Client: Which surface of the target does this nanobody cover?

Consultant: The target is a response regulator from Mucilaginibacter, possibly just one domain of it. The binder covers a helical face with acidic and hydrophobic side chains, plus the neighbouring loops. All structures here, and every gain, loss or tie, are computed estimates rather than measurements.

Client: The target sequence is: MKRILVIDDDEDLLEIFSLIFKDAGYNIVTSNHSETAQQIVEIGPDLVILDIRIAGSPQNGGEICSAIKQKFRDAPIPVLLISGETNISDIAFGCGADGFIKKPFDIDSLLTEIKHYFK

The starting nanobody is: DVQLQESGGGLVQAGGSLRLSCAASGSISSFYMVGWWRQAPGKEREFVARILLNIRTELADSVKGRFTISIDSAENTLALQMNRLKPEDTAVYYCFAYNDRRYWGQGTQVTVSS

Predicted starting complex, target first:
């Protein structure tokens, strides 16, 4: 069973993700605050979906993405950024994210898209 | 831009029933979540009932067995059937819709006399 970690400060969106991914047969872990690279190691996700802006967080999503990529160089974990911002593609490129998801998103398209990131 | 408009509020005696309706200017079934929240005087807004992904219904414990939430796709409306009303159900009831943006109606007053 593949594990997905979703980090976003929007509790309604986290709940929607939890329902979608659980129904699709994934192990879902959600967080409404930033997680350090060490905390992410302990969670052990197969995919991270990460909001660029996390209210009250000392790090933004791009910084967290960069930290994940540095920490897991030998066993890479795919990271997708998620945002409603128009510059999400530039941010994803700059931090080494494997892709991005623009808000709002179509649920069926999302489920199809994420399959590409699992071995 | 989506607009939500509630109707059906009013004054009712305890034990009575009311049906709230919420009309949307956009397709109500296109939202990830639609529902009803309420706010009594001097209290914070609280959850009442919601439908997630057009299929999962959840109700607050305080209203389970008494309230029913439904979507009428043909009328493009969200409804809240409220039965066996109690004075503590007195509040302004707000229609809510979410698709990464949050949309609230203006509210409709429900008053339950003892």
């Amino acid at each position: 069973m593949k594990r997905i970690l979703v980090i976003d400060d929007d509790e309604d969106l986290l709940e929607i993700f939890s329902l979608i991914f659980k129904d699709a047969g994934y192990n879902i872990v959600t967080s409404n605050h930033s997680e350090t690279a060490q905390q992410i190691v302990e969670i052990g996700p197969d995919l991270v979906i990460l909001d660029i802006r996390i209210a009250g967080s000392p790090q933004n999503g791009g910084e967290i993405c960069s930290a994940i990529k540095q920490k897991f160089r030998d066993a890479p974990i795919p990271v997708l950024l998620i945002s409603g911002e128009t510059n999400i593609s530039d941010i994803a490129f700059g931090c080494g994210a494997d892709g991005f998801i623009k808000k709002p998103f179509d649920i069926d398209s999302l489920l199809t898209e994420i399959k590409h990131y699992f071995k | 831009d989506v607009q939500l408009q509630e109707s059906g509020g009013g004054l009712v005696q305890a034990g009575g029933s009311l049906r709230l309706s919420c009309a949307a200017s956009g397709s109500i079934s296109s939202f990830y979540m639609v529902g009803w929240w309420r706010q009594a005087p001097g209290k914070e807004r609280e959850f009442v009932a919601r439908i997630l992904l057009n299929i999962r219904t959840e109700l607050a414990d305080s209203v389970k067995g008494r309230f029913t939430i439904s979507i009428d796709s043909a009328e493009n409306t969200l409804a809240l059937q409220m039965n066996r009303l109690k004075p503590e159900d007195t509040a302004v009831y707000y229609c809510f819709a979410y698709n990464d943006r949050r949309y609230w109606g203006q509210g409709t007053q429900v008053t339950v006399s003892s």

Numbering sequentially along each chain, without an antibody scheme, what happens with F96H+Y98W in the binder's CDR3?

Consultant: That variant is expected to be a much weaker binder, so the starting design remains our reference for comparison. Y98 packs against the target's D10 and D12 and hydrogen-bonds to D10, while F96 makes no lasting contact. The variant has no reliable pose. Tryptophan may be too bulky, but either swap could be responsible.

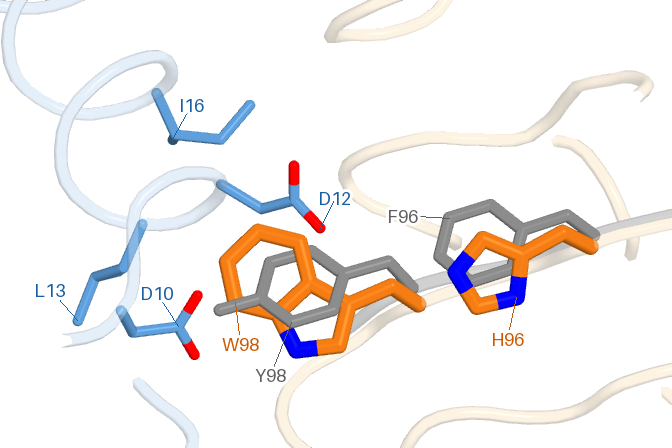
F96H+Y98W near the target's D10, D12, L13 and I16, with old side chains gray, new ones orange and target residues blue. Dashes in these pictures mark polar contacts in a single prediction; the description keeps to bonds found in a majority of the models.

Client: What about L53V in CDR2?

Consultant: It is expected to hurt. L53 rests on the target's hydrophobic I16 and L19, and with valine the binder cannot be placed confidently. The shorter side chain may not reach that patch.

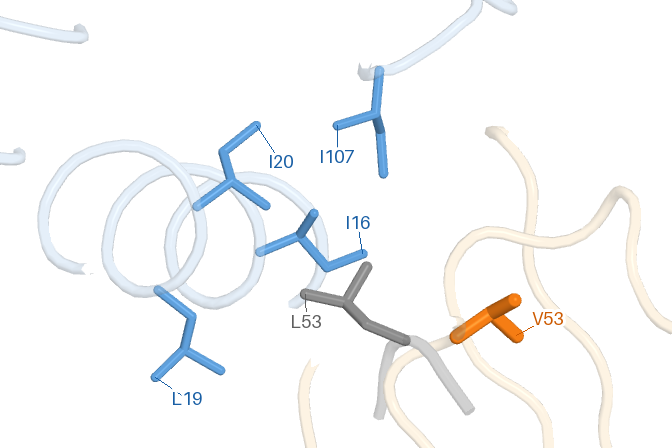
L53V beside the target's I16, L19, I20 and I107.

Client: And T57A, in the same loop?

Consultant: The prediction is essentially unchanged. Neither threonine nor alanine touches the target consistently, and the reference keeps T57.

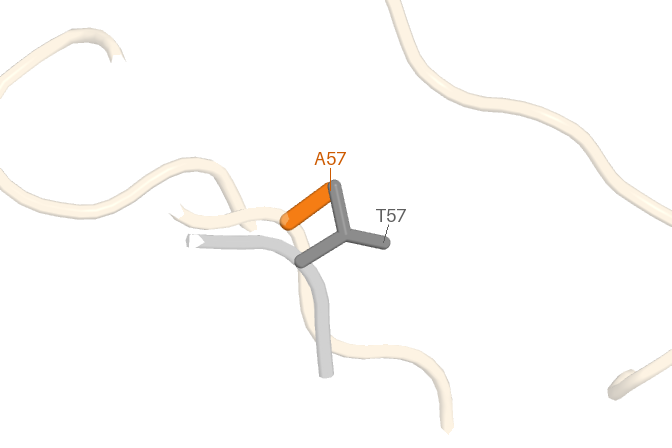
T57A, with no target residue near enough to draw.

Client: How does I28F+M33I in CDR1 fare?

Consultant: It comes out ahead in the prediction and becomes the reference. M33 packs on the target's D12, whereas I33 also reaches I16, a natural partner for a branched hydrocarbon. The binder's Y98 gains a hydrogen bond to the target's L13 backbone. Position 28 has no steady contact either way, but neither swap is tested alone, so the credit belongs to the pair.

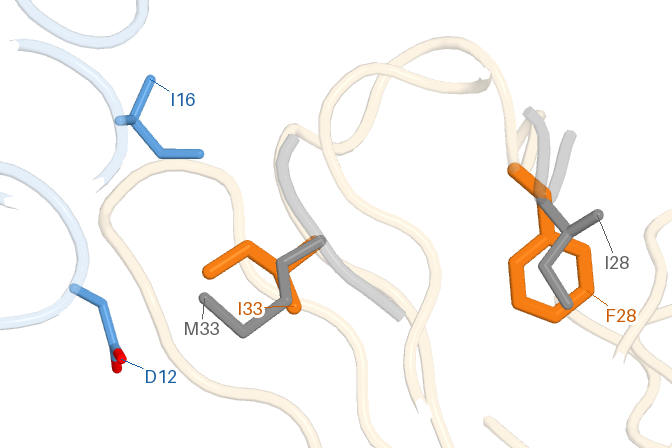
I28F+M33I with the target's D12 and I16.

Client: What does Y98F do?

Consultant: It is expected to help, and it carries forward. Phenylalanine keeps the packing on the target's D10, D12 and L13 but loses the hydrogen bonds to D10 and the L13 backbone. Perhaps those bonds do not repay the cost of stripping water from the hydroxyl.

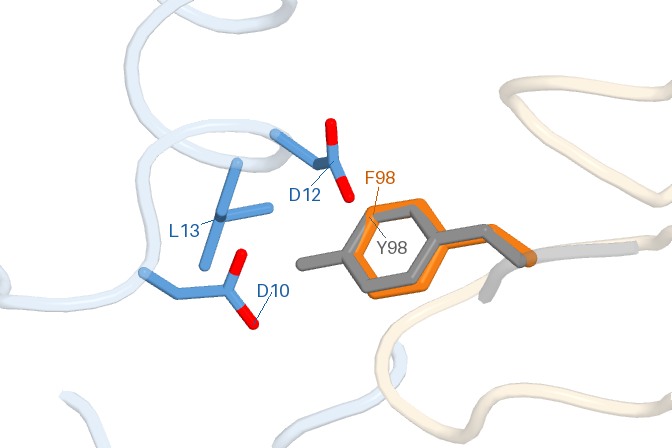
Y98F against the target's D10, D12 and L13.

Client: And D100S in CDR3?

Consultant: This variant is more likely to bind, by the model, and is the new reference. D100 forms a salt bridge with the target's K103 but also sits near the negative D10. Serine still packs on K103, so relieving that repulsion plausibly outweighs losing the bridge.

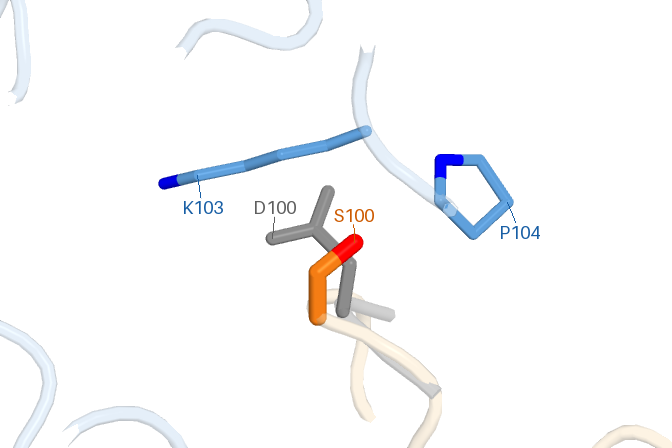
D100S near the target's K103 and P104.

Client: What about F98I+S100N?

Consultant: It comes out far behind in the prediction. The reference sets F98 against the target's D10, D12 and L13, and S100 against K103, while the variant has no dependable pose. Losing the flat ring may matter, though the two swaps cannot be separated.

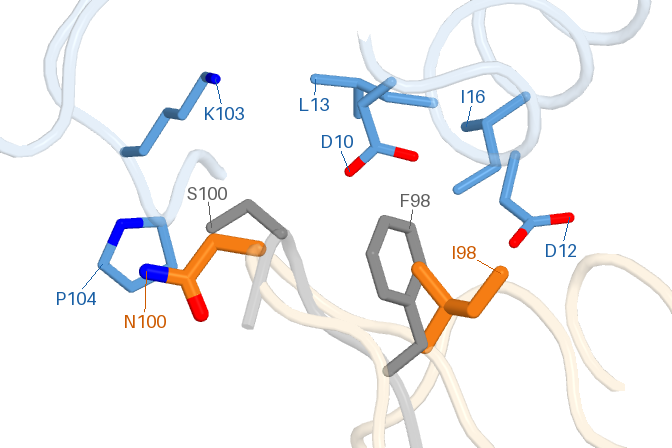
F98I+S100N among the target's D10, D12, L13, I16, K103 and P104.

Client: And L53G+F98Y?

Consultant: The pair is expected to hurt badly. L53 covers the target's I16, L19 and I20, while glycine only grazes I16 and L19, although the binder's L52 and I55 pick up packing on those two. Y98 regains its hydrogen bonds but reverses a favorable swap, so both changes may contribute.

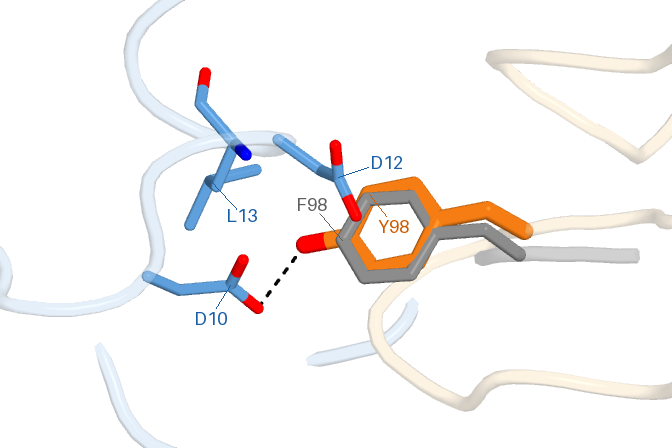
The F98Y swap beside the target's D10, D12 and L13.

Client: How does S100N+R102H in CDR3 compare?

Consultant: By the model, it is far less likely to bind. R102 forms salt bridges with the target's D10 and D12, whereas the shorter, mostly neutral histidine only hydrogen-bonds to D12. Position 100 shifts from the target's K103 to P104, which the binder's N99 stops touching. The lost charge pairing is a plausible cause, but it is not isolated.

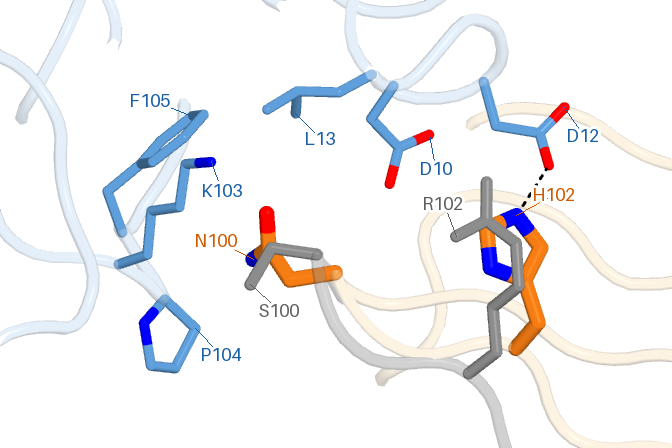
S100N+R102H near the target's D10, D12, L13, K103, P104 and F105.

Client: What happens with I33R?

Consultant: A much weaker binder is expected. Arginine makes salt bridges with the target's D12 and E15 but gives up the packing on I16. The binder's R56 also loses the target's L19, and F98 loses D10. Hydrophobic fit seems worth more here than added charge pairs.

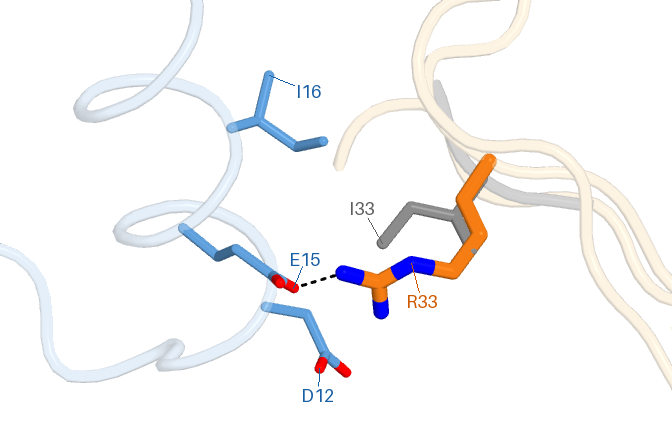
I33R with the target's D12, E15 and I16.

Client: And F98L?

Consultant: It falls far behind in the prediction. F98 lies against the target's D10, D12 and L13, while leucine yields no trustworthy pose. Hydrophobicity alone appears insufficient, so the ring's size and shape probably matter.

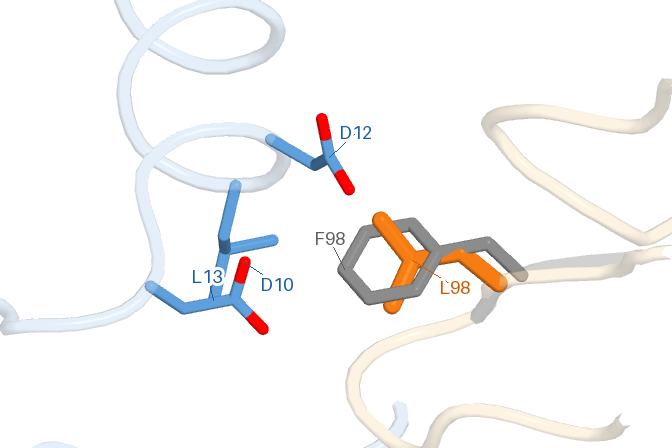
F98L beside the target's D10, D12 and L13.

Client: What about Y32W in CDR1?

Consultant: That is expected to hurt considerably. Both rings pack on the target's L13, I16, F105 and I107, but only tyrosine hydrogen-bonds to the F105 backbone. The binder's N99 also loses the target's P104. This hydroxyl may anchor the loop, or tryptophan may crowd the site.

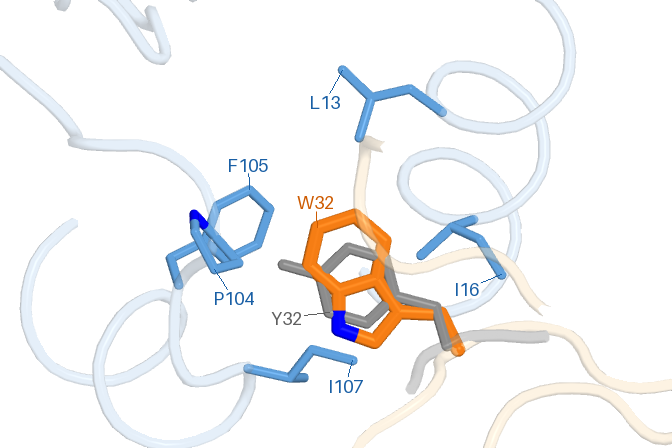
Y32W among the target's L13, I16, P104, F105 and I107.

Client: How does L53M do?

Consultant: The model makes it less likely to bind. Methionine keeps leucine's contacts with the target's I16, L19 and I20 and adds I107, while the binder's R56 loses L19. Its flexibility may carry a cost, but the contacts do not clearly explain the drop.

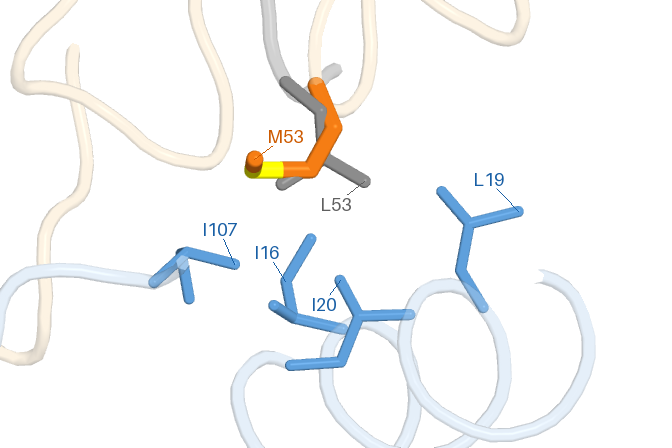
L53M against the target's I16, L19, I20 and I107.

Client: And R50H in CDR2?

Consultant: It is expected to be a far weaker binder. R50 forms a salt bridge with the target's E15, while histidine makes no stable contact, and the binder's R56 again leaves the target's L19. Reaching E15 probably takes a long, positive side chain.

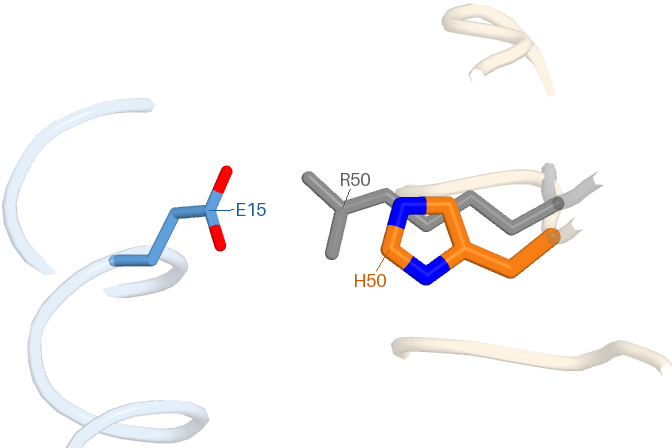
R50H near the target's E15.

Client: What does L52F+R56L in that loop do?

Consultant: It comes out behind in the prediction. L52 only brushes the target's E15, I16 and L19, whereas phenylalanine packs on E15 and L19. Position 56 touches L19 either way. However, the binder's R50 loses its bridge to E15, which may explain the decline without singling out either swap.

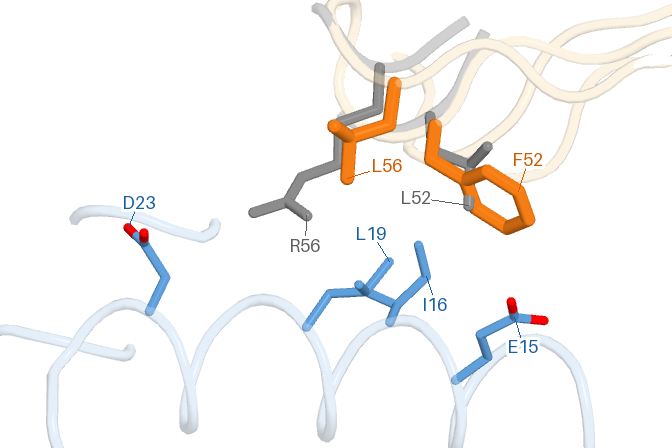
L52F+R56L beside the target's E15, I16, L19 and D23.

Client: And N99W in CDR3?

Consultant: It is expected to hurt a great deal. Both residues pack on the target's P104, but the neighbours rearrange. The binder's Y32 loses the target's L13, F98 loses D10, and S100 trades K103 for P104. Although the binder's L52 gains packing on I16, the large ring seems to disturb the overall fit.

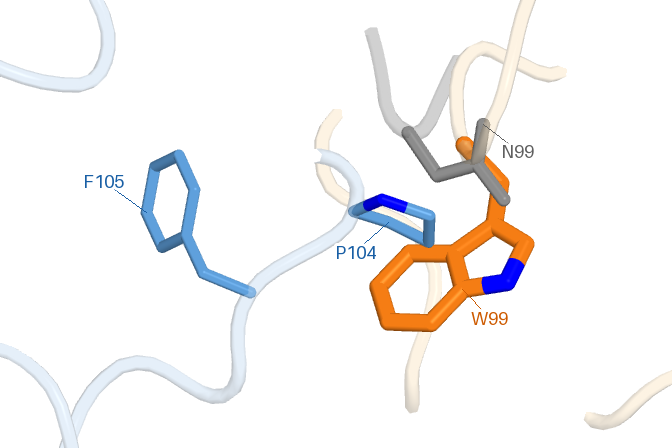
N99W next to the target's P104 and F105.

Client: Which design is best overall?

Consultant: The one carrying I28F+M33I+Y98F+D100S. It is expected to be a much stronger binder than the start, and its modelled interface is confident. Its sequence is: DVQLQESGGGLVQAGGSLRLSCAASGSFSSFYIVGWWRQAPGKEREFVARILLNIRTELADSVKGRFTISIDSAENTLALQMNRLKPEDTAVYYCFAFNSRRYWGQGTQVTVSS

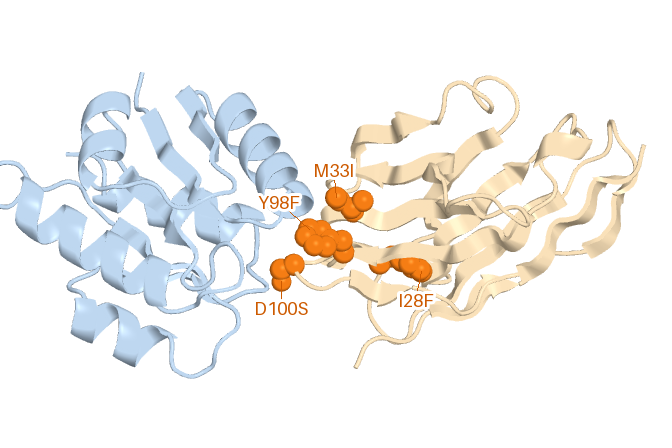
The whole final complex, with the target pale blue, the binder pale orange and side chains that differ from the start as orange spheres.

Client: So what does this target want from a binder?

Consultant: The predictions favor well-fitted hydrophobic side chains flanked by arginines. On the binder, that means L53 over the target's I16, L19 and I20, I33 against D12 and I16, and F98 against D10, D12 and L13. Y32 supplies both ring packing and a hydrogen bond to the target's F105 backbone. R50 pairs with the target's E15, and R102 with D10 and D12, though R102 is never changed alone. Modest, neutral N99 and S100 suit the target's P104 and K103.

The predictions argue against tryptophan at binder positions 32 and 99, arginine at 33, histidine at 50, a shorter or more flexible side chain at 53, tyrosine or leucine at 98, and negative charge at 100. An added salt bridge or hydrogen bond does not by itself make a design better.